# An antibody Fv against a Chloroflexota SnoaL-like protein

The starting design is an antibody Fv that sits on a mostly helical surface of its target, a SnoaL-like protein from Chloroflexota.

Target sequence: MHSSHDLIERFWQTMSERRFEDLAVFLHDDFTCEWPQTRERIRGKENYIAVNANYPGEWTITIHRILASENEAVTLCTMAFQGQQETAISFFELRDSLIVKEVDYWPEPYTAPDWRAQWVEIMK

Starting design: VH: QVQLVQSGAEVKKPGSSVKVSCKASGGDSDDFKFSWVRQAPGQGLEWMGGIYPFLDIPNYAQKFQGRVTITADESSAYMELSSLRSEDTAVYYCATNEYKTSASGKMYWGQGTLVTVSS VL: DIQMTQSPSTLSASVGDRVTITCRASQNVLNFVAWYQQKPGKAPNLLIYKASNLHTGVPSRFSGSGSGTEFTLTISSLQPDDLATYYCQQRLVLPTFGQGTKVEVK

The predicted pose of the binder on its target:
């Protein structure tokens, strides 16, 4: 049996390769996915696969960081398509060595405000 | 090409168990995803369950939940069916996709294993 | 489990005929449907995957179509070698087969 880290890494690789029906093997029968920013919940493997298979565009996914414990993980990824890039921060709960819950956040960049400019530097 | 070789035919008494093995070889991958499918004489195909050895977590059709146990190592899968009845007389097939090619429809089948349940 | 219902159960046709087999899913399975051919005494062979893609080596007289809940397998000009039983299978989750369609050549 592979670690939670390896499971999550292969899960994102499968997603990035657009092998959506293969996502089911990673998911618990009680799986849900929540999107707090839109207040949406996806119940079940079938709906999750359908949403991802019908998502517009052929996004590629780059994994920047995986932090994992036995029953939880957090990932930082970017998703890119035709010059557009989105950041995803995803929280995972595992049960029986399968993903039982995913929560996704998509932070939007915004312009650094002037009021604190004297104390920060702008990263590349 | 991938080749799947299954264990030989078996004759079993009602109430006993049978374990069928399936070994994959060949191809460009050492990463397989296995399914078990059975077919009773004159009947259709029936998916029993499967396993992805990387995860080592099987999944089962509802009909067989509680009677079937599927296990695997890197290139082999095993299916054990317990509490056998005469209705379990069938040819049992293993089938595999190389994991990375599963979405492209590449699929390989074993030769089948006849299991006969009679007193 | 997602049920797959095939029709007809048995079909008899002449060489050269166009043959159509229909499969209905109990819920939306997108395009994750495969079709198999099984000749007597042999393991099944994959014909079509993802509803409409021909597997390597399958004759071009076979085609598949459909999405969602309704799928068809078509043999444009039936040949003697096409005597077989045909199965659909959904592959979205926990794969399930249709009950089969036996094709007989007159």
């Amino acid at each position: 049996m592979h670690s939670s880290h390896d499971l999550i890494e292969r899960f994102w690789q499968t997603m990035s390769e657009r092998r959506f029906e293969d996502l089911a093997v990673f998911l618990h029968d009680d799986f849900t996915c929540e999107w707090p920013q839109t207040r949406e919940r996806i119940r079940g493997k079938e709906n999750y696969i359908a949403v991802n298979a019908n998502y517009p565009g052929e996004w590629t996914i780059t994994i920047h960081r995986i932090l994992a414990s036995e029953n939880e993980a957090v990932t930082l990824c970017t998703m890119a398509f035709q010059g557009q890039q989105e950041t995803a921060i995803s929280f995972f709960e595992l049960r029986d060595s399968l993903i039982v819950k995913e929560v996704d956040y998509w932070p939007e960049p915004y312009t650094a405000p002037d009021w604190r400019a004297q104390w920060v530097e702008i990263m590349k | 090409q991938v080749q799947l070789v299954q264990s030989g035919a078996e004759v079993k008494k009602p109430g006993s168990s049978v374990k069928v093995s399936c070994k994959a070889s060949g191809g460009d991958s050492d990463d397989f995803k296995f399914s078990w499918v059975r077919q009773a004489p004159g009947q259709g195909l029936e998916w029993m369950g499967g396993i992805y050895p990387f995860l080592d977590i099987p999944n089962y059709a509802q009909k067989f939940q509680g009677r079937v146990t599927i296990t695997a190592d890197e290139s082999s899968a095993y299916m054990e069916l317990s509490s056998l009845r005469s209705e379990d007389t069938a040819v049992y097939y293993c089938a595999t996709n190389e994991y990375k090619t599963s979405a492209s429809g590449k699929m390989y089948w074993g030769q089948g294993t006849l299991v006969t349940v009679s007193s | 489990d997602i049920q797959m219902t095939q029709s007809p159960s048995t079909l008899s046709a002449s060489v050269g005929d166009r043959v159509t087999i229909t499969c209905r899913a109990s819920q939306n399975v997108l395009n994750f449907v495969a079709w198999y051919q099984q000749k007597p005494g042999k393991a099944p062979n994959l014909l079509i995957y993802k509803a409409s893609n021909l597997h390597t080596g399958v004759p071009s007289r076979f085609s598949g179509s459909g999405s969602g809940t309704e799928f068809t397998l078509t043999i444009s000009s039936l040949q003697p070698d096409d005597l077989a039983t045909y199965y659909c299978q959904q592959r979205l989750v926990l794969p399930t087969f249709g009950q089969g369609t036996k094709v007989e050549v007159k």

Every structure and every effect on binding described here comes from computation, not from experiment. Residues are numbered sequentially along each chain, not by an antibody scheme.

Heavy-chain Tyr52, Phe54, Leu55 and Ile57, in CDR-H2, cover a hydrophobic patch around target Leu7, Val25, Phe26 and Leu98. Heavy-chain Asp31 and Lys33 form salt bridges with target Arg10 and Asp22 respectively, while CDR-H3 reaches target Thr14, Arg19, Asp22 and Phe26. Light-chain Leu30, Phe32, Leu92 and Val93 rest against target Glu21 and the helix carrying Lys45, Glu46, Ile49 and Ala50.

## 1. Heavy-chain Ile57→Arg

Heavy-chain Ile57→Arg gives a poorer predicted binder than the starting design. The isoleucine lies against target Leu98, a nonpolar contact that a charged side chain probably serves less well. The variant cannot be placed reliably on the target, so the arginine's contacts are unknown.

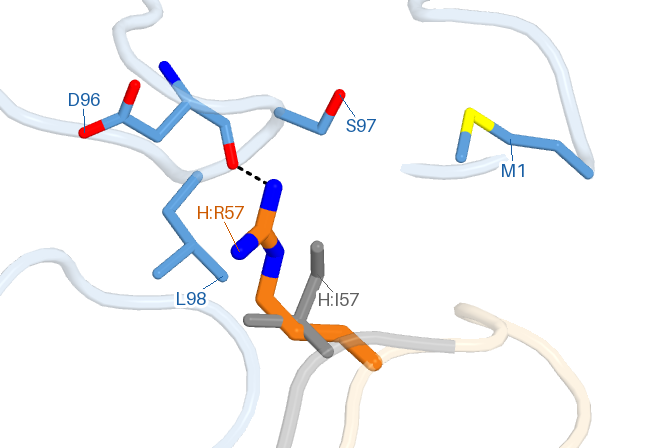
Heavy-chain Ile57→Arg near target Asp96, Ser97 and Leu98, with the old side chain gray, the new one orange and target residues blue. In every panel, a dashed line is a polar contact in that particular model; some don't hold up in repeat predictions, and the text doesn't count them.

## 2. Heavy-chain Leu55→Arg and Tyr99→His

With heavy-chain Leu55→Arg and Tyr99→His, predicted binding is greatly reduced. The leucine nestles among target Leu7, Val25 and Phe26; the tyrosine hydrogen-bonds to target Thr14 and touches Arg19, Asp22 and Phe26. No dependable structure emerges, but a charge in the hydrophobic patch and a smaller, more polar ring could each be costly.

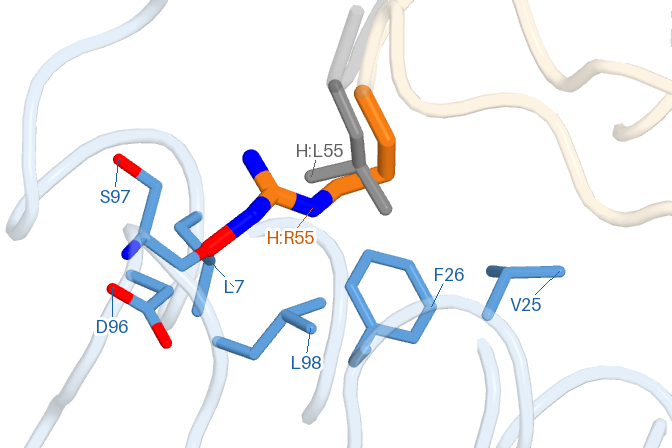
Heavy-chain Leu55→Arg with target Leu7, Val25, Phe26 and Leu98.

## 3. Heavy-chain Phe54→Leu and light-chain Leu92→Val

Pairing heavy-chain Phe54→Leu with light-chain Leu92→Val is predicted to be strongly deleterious. The original phenylalanine spans target His2, Asp6, Leu7 and Arg10, and the original leucine meets target Glu46 and Ile49. Both replacements are smaller and may leave gaps, though the variant's position is too uncertain to show this.

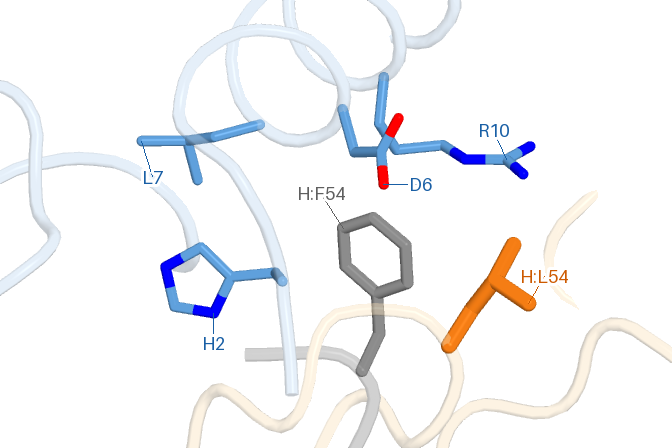
Heavy-chain Phe54→Leu with target His2, Asp6, Leu7 and Arg10.

## 4. Light-chain Val93→Gly

Light-chain Val93→Gly makes the design much less likely to bind, by the model. The valine leans on target Lys45 and Glu46. Glycine removes that side chain and may also loosen CDR-L3, but there is no trustworthy complex to distinguish these explanations.

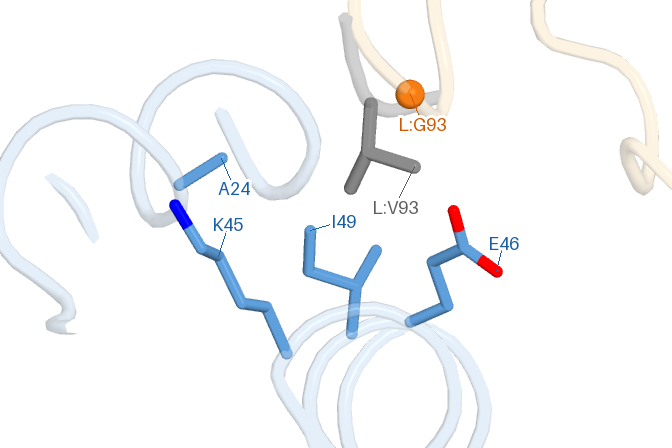
Light-chain Val93→Gly beside target Lys45, Glu46 and Ile49.

## 5. Heavy-chain Ala103→Ile and light-chain Val93→Phe

After heavy-chain Ala103→Ile and light-chain Val93→Phe, predicted affinity is far lower. The alanine touches target Arg19, and the valine target Lys45 and Glu46. Extra bulk may crowd either site, although the new contacts remain unresolved.

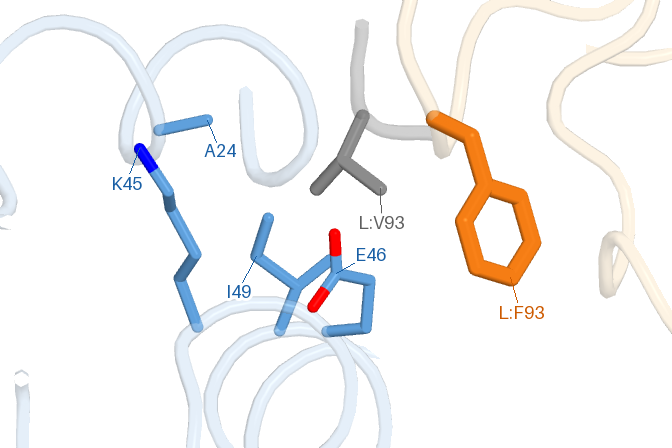
Light-chain Val93→Phe beside target Ala24, Lys45, Glu46 and Ile49.

## 6. Heavy-chain Phe54→Ser

Heavy-chain Phe54→Ser yields a much poorer predicted binder. No reliable arrangement is found, but a small, polar serine is unlikely to replace the ring's broad contact with target His2, Asp6, Leu7 and Arg10. Because this change is made alone, it points directly to the importance of the position.

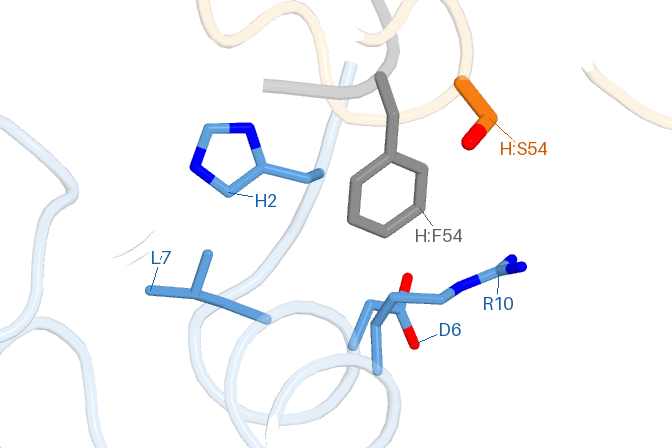
Heavy-chain Phe54→Ser with target His2, Asp6, Leu7 and Arg10.

## 7. Heavy-chain Phe54→Leu and light-chain Val93→Ala

When heavy-chain Phe54→Leu accompanies light-chain Val93→Ala, predicted binding is sharply reduced. The changes trim side chains that meet the target's N-terminal region and its Lys45 and Glu46, respectively. Lost packing is plausible, but the binding geometry is uncertain and neither change is isolated. The starting design remains the best design so far.

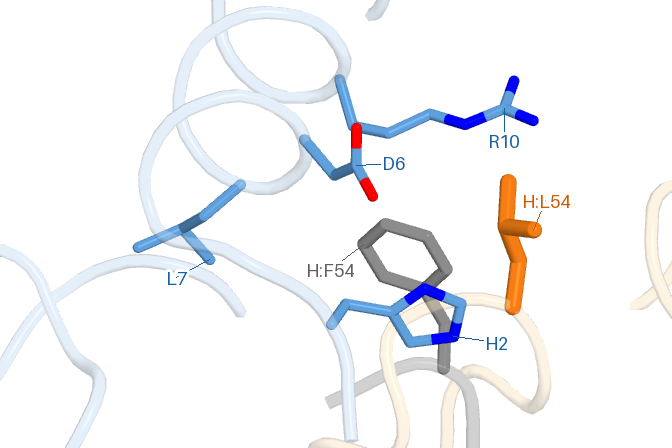
Heavy-chain Phe54→Leu near target His2, Asp6, Leu7 and Arg10.

## 8. Heavy-chain Pro53→Val and Tyr99→Phe

Heavy-chain Pro53→Val and Tyr99→Phe are together predicted to be beneficial, and both are carried forward. Without the hydroxyl, heavy-chain residue 99 loses its hydrogen bond to target Thr14. It keeps its packing against target Arg19, Asp22 and Phe26, reaches Val25, and gains a backbone hydrogen bond to Arg19, suggesting that the less polar ring settles more comfortably here.

Heavy-chain residue 53 has no persistent target contact before or after. It may affect the shape of CDR-H2, so the gain belongs to the pair.

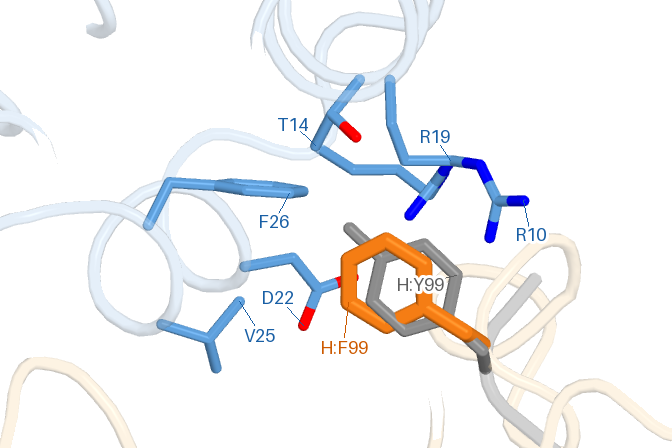
Heavy-chain Tyr99→Phe among target Thr14, Arg19, Asp22, Val25 and Phe26.

## 9. Heavy-chain Tyr52→Asn and Ile57→Val

With heavy-chain Tyr52→Asn and Ile57→Val, predicted affinity is far lower than for the best design so far, variant 8. There, the tyrosine hydrogen-bonds to target Arg10 and covers Val25 and Phe26, while the isoleucine touches target Ser97 and Leu98. The shorter replacements may fall short of these partners, though their placement cannot be established.

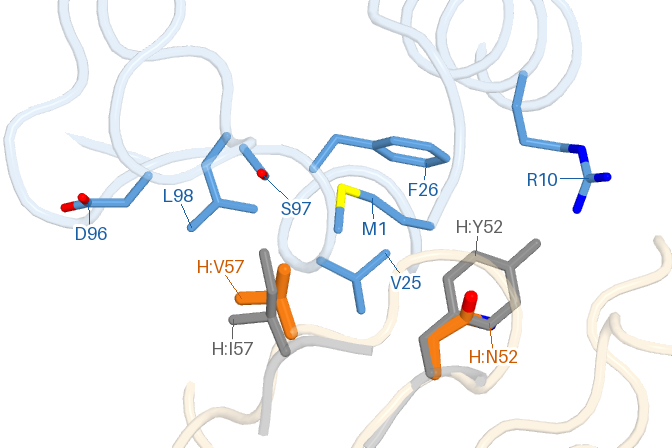
Heavy-chain Tyr52→Asn and Ile57→Val with target Arg10, Val25, Phe26, Ser97 and Leu98.

## 10. Heavy-chain Asp31→Trp and Leu55→Ile

The variant with heavy-chain Asp31→Trp and Leu55→Ile is a much poorer predicted binder. Tryptophan rests on target Arg10 but gives up the aspartate's salt bridge. Isoleucine keeps target Leu7 and reaches Leu98, but loses Val25 and Phe26.

Elsewhere, heavy-chain Asp30 gains a salt bridge and a backbone hydrogen bond to target Arg10, while heavy-chain Ser102 loses its hydrogen bond to target Asp22. The missing charge, the isoleucine's different branching, or both could explain the result.

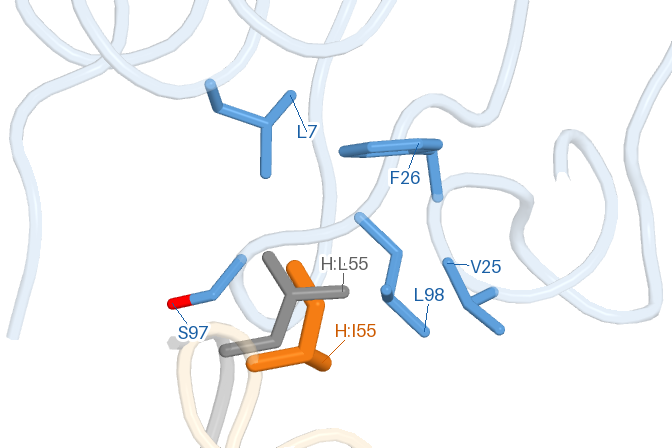
Heavy-chain Leu55→Ile among target Leu7, Val25, Phe26 and Leu98.

## 11. Light-chain Leu92→Phe

Light-chain Leu92→Phe improves predicted binding, and this variant becomes the best design so far. The ring meets the same target residues as leucine, Glu46 and Ile49, perhaps covering them more fully.

Across the interface, heavy-chain Asp30 gains a hydrogen bond to target His2 and a salt bridge with target Arg10. Heavy-chain Lys100 also comes close to that arginine, a potentially repulsive meeting of positive charges.

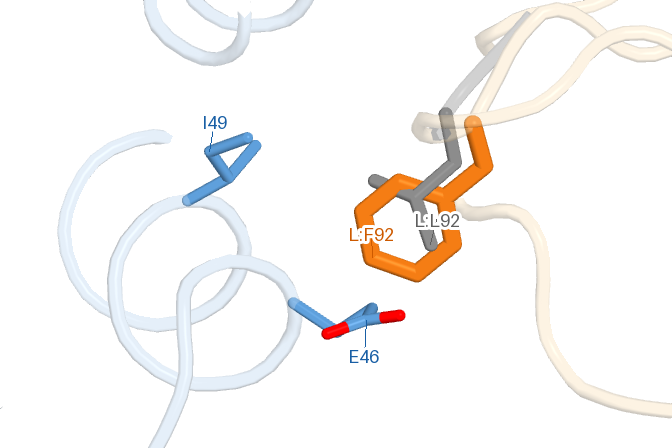
Light-chain Leu92→Phe beside target Glu46 and Ile49.

## 12. Light-chain Phe32→Leu

Light-chain Phe32→Leu is predicted to be deleterious relative to variant 11. The phenylalanine reaches target Phe20, Glu21 and Ile49, whereas leucine retains only Glu21. Heavy-chain Lys33 gains a salt bridge with target Asp22, and light-chain Gln27 a hydrogen bond to target Glu46, but these apparently do not repay the lost hydrophobic contact.

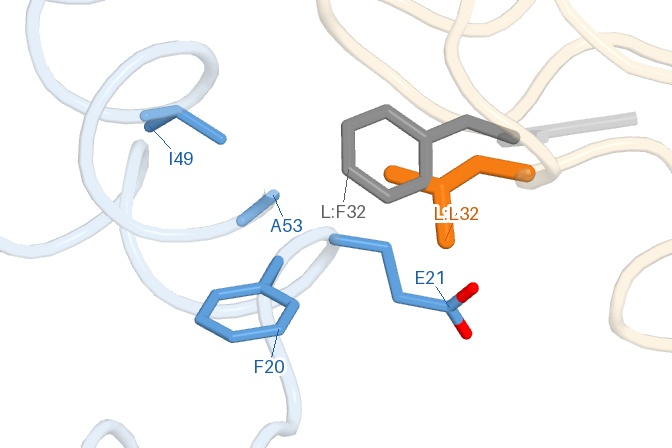
Light-chain Phe32→Leu with target Phe20, Glu21, Ile49 and Ala53.

## 13. Heavy-chain Asn97→Arg and light-chain Pro95→Arg

Heavy-chain Asn97→Arg and light-chain Pro95→Arg leave predicted binding essentially unchanged, so variant 11 is retained. Neither original residue consistently touches the target, nor does the new light-chain arginine. Heavy-chain Arg97 forms a salt bridge with target Asp22 but lies near the positive target Arg19.

Meanwhile, heavy-chain Ser102 loses its hydrogen bonds to target Arg19 and Asp22, and heavy-chain Ala103 leaves target Arg19. The gains and losses may roughly cancel.

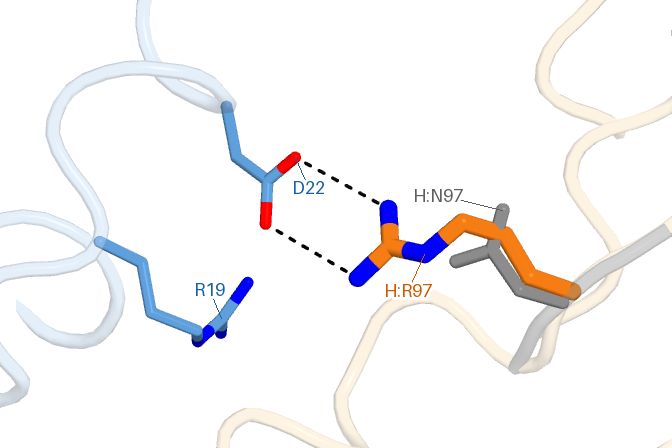
Heavy-chain Asn97→Arg with target Arg19 and Asp22.

## 14. Heavy-chain Asn97→Arg and Lys100→Glu

With heavy-chain Asn97→Arg and Lys100→Glu, predicted affinity is higher than for variant 11, and both changes are kept. Glutamate lies against target Arg10 as lysine does, but turns a like-charge encounter into a salt bridge. Light-chain Arg91 also gains packing against target Glu21.

Heavy-chain Arg97 again pairs with target Asp22 near Arg19, and heavy-chain Ser102 and Ala103 lose the same contacts as in variant 13. That comparison suggests the charge reversal drives the gain, although it is never tested alone.

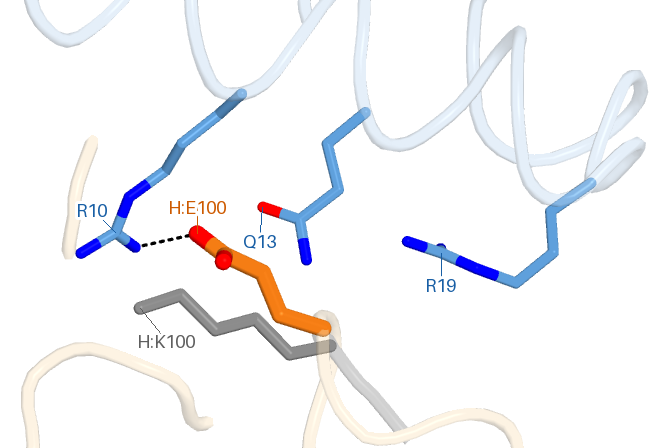
Heavy-chain Lys100→Glu with target Arg10, Gln13 and Arg19.

## The final design and what the target favors

Variant 14 is the best overall and a far better predicted binder than the start. It carries heavy-chain Pro53→Val, Asn97→Arg, Tyr99→Phe and Lys100→Glu, plus light-chain Leu92→Phe.

Final design: VH: QVQLVQSGAEVKKPGSSVKVSCKASGGDSDDFKFSWVRQAPGQGLEWMGGIYVFLDIPNYAQKFQGRVTITADESSAYMELSSLRSEDTAVYYCATREFETSASGKMYWGQGTLVTVSS VL: DIQMTQSPSTLSASVGDRVTITCRASQNVLNFVAWYQQKPGKAPNLLIYKASNLHTGVPSRFSGSGSGTEFTLTISSLQPDDLATYYCQQRFVLPTFGQGTKVEVK

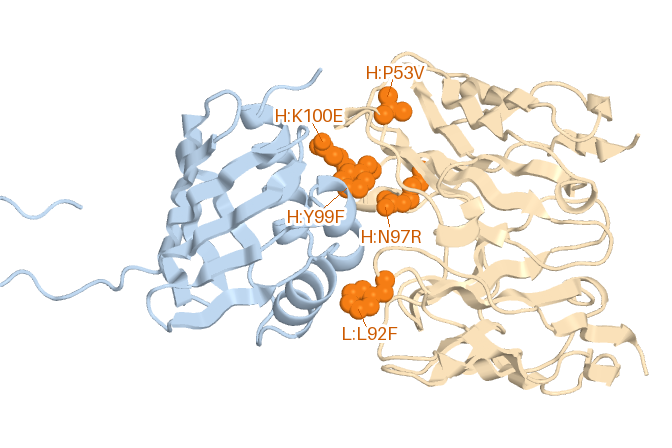
The final complex, with the target pale blue, the binder pale orange and side chains that differ from the start as orange spheres.

The predictions favor aromatic and nonpolar cover over target Leu7, Val25, Phe26 and Leu98, supplied by heavy-chain Tyr52, Phe54, Leu55, Ile57 and Phe99. Around target Arg10 they favor acidic side chains, here heavy-chain Asp30, Asp31 and Glu100. Heavy-chain Arg97 is accommodated beside target Asp22, with no demonstrated benefit of its own. On the light chain, they favor phenylalanines at positions 32 and 92 against target Ile49, and valine at 93 against target Lys45 and Glu46.

Single changes argue against serine at heavy-chain 54, arginine at heavy-chain 57, leucine at light-chain 32 and glycine at light-chain 93. Paired changes suggest, less directly, avoiding shorter side chains or added charge over the hydrophobic patch, altered branching at heavy-chain 55, and the loss of an acidic partner for target Arg10.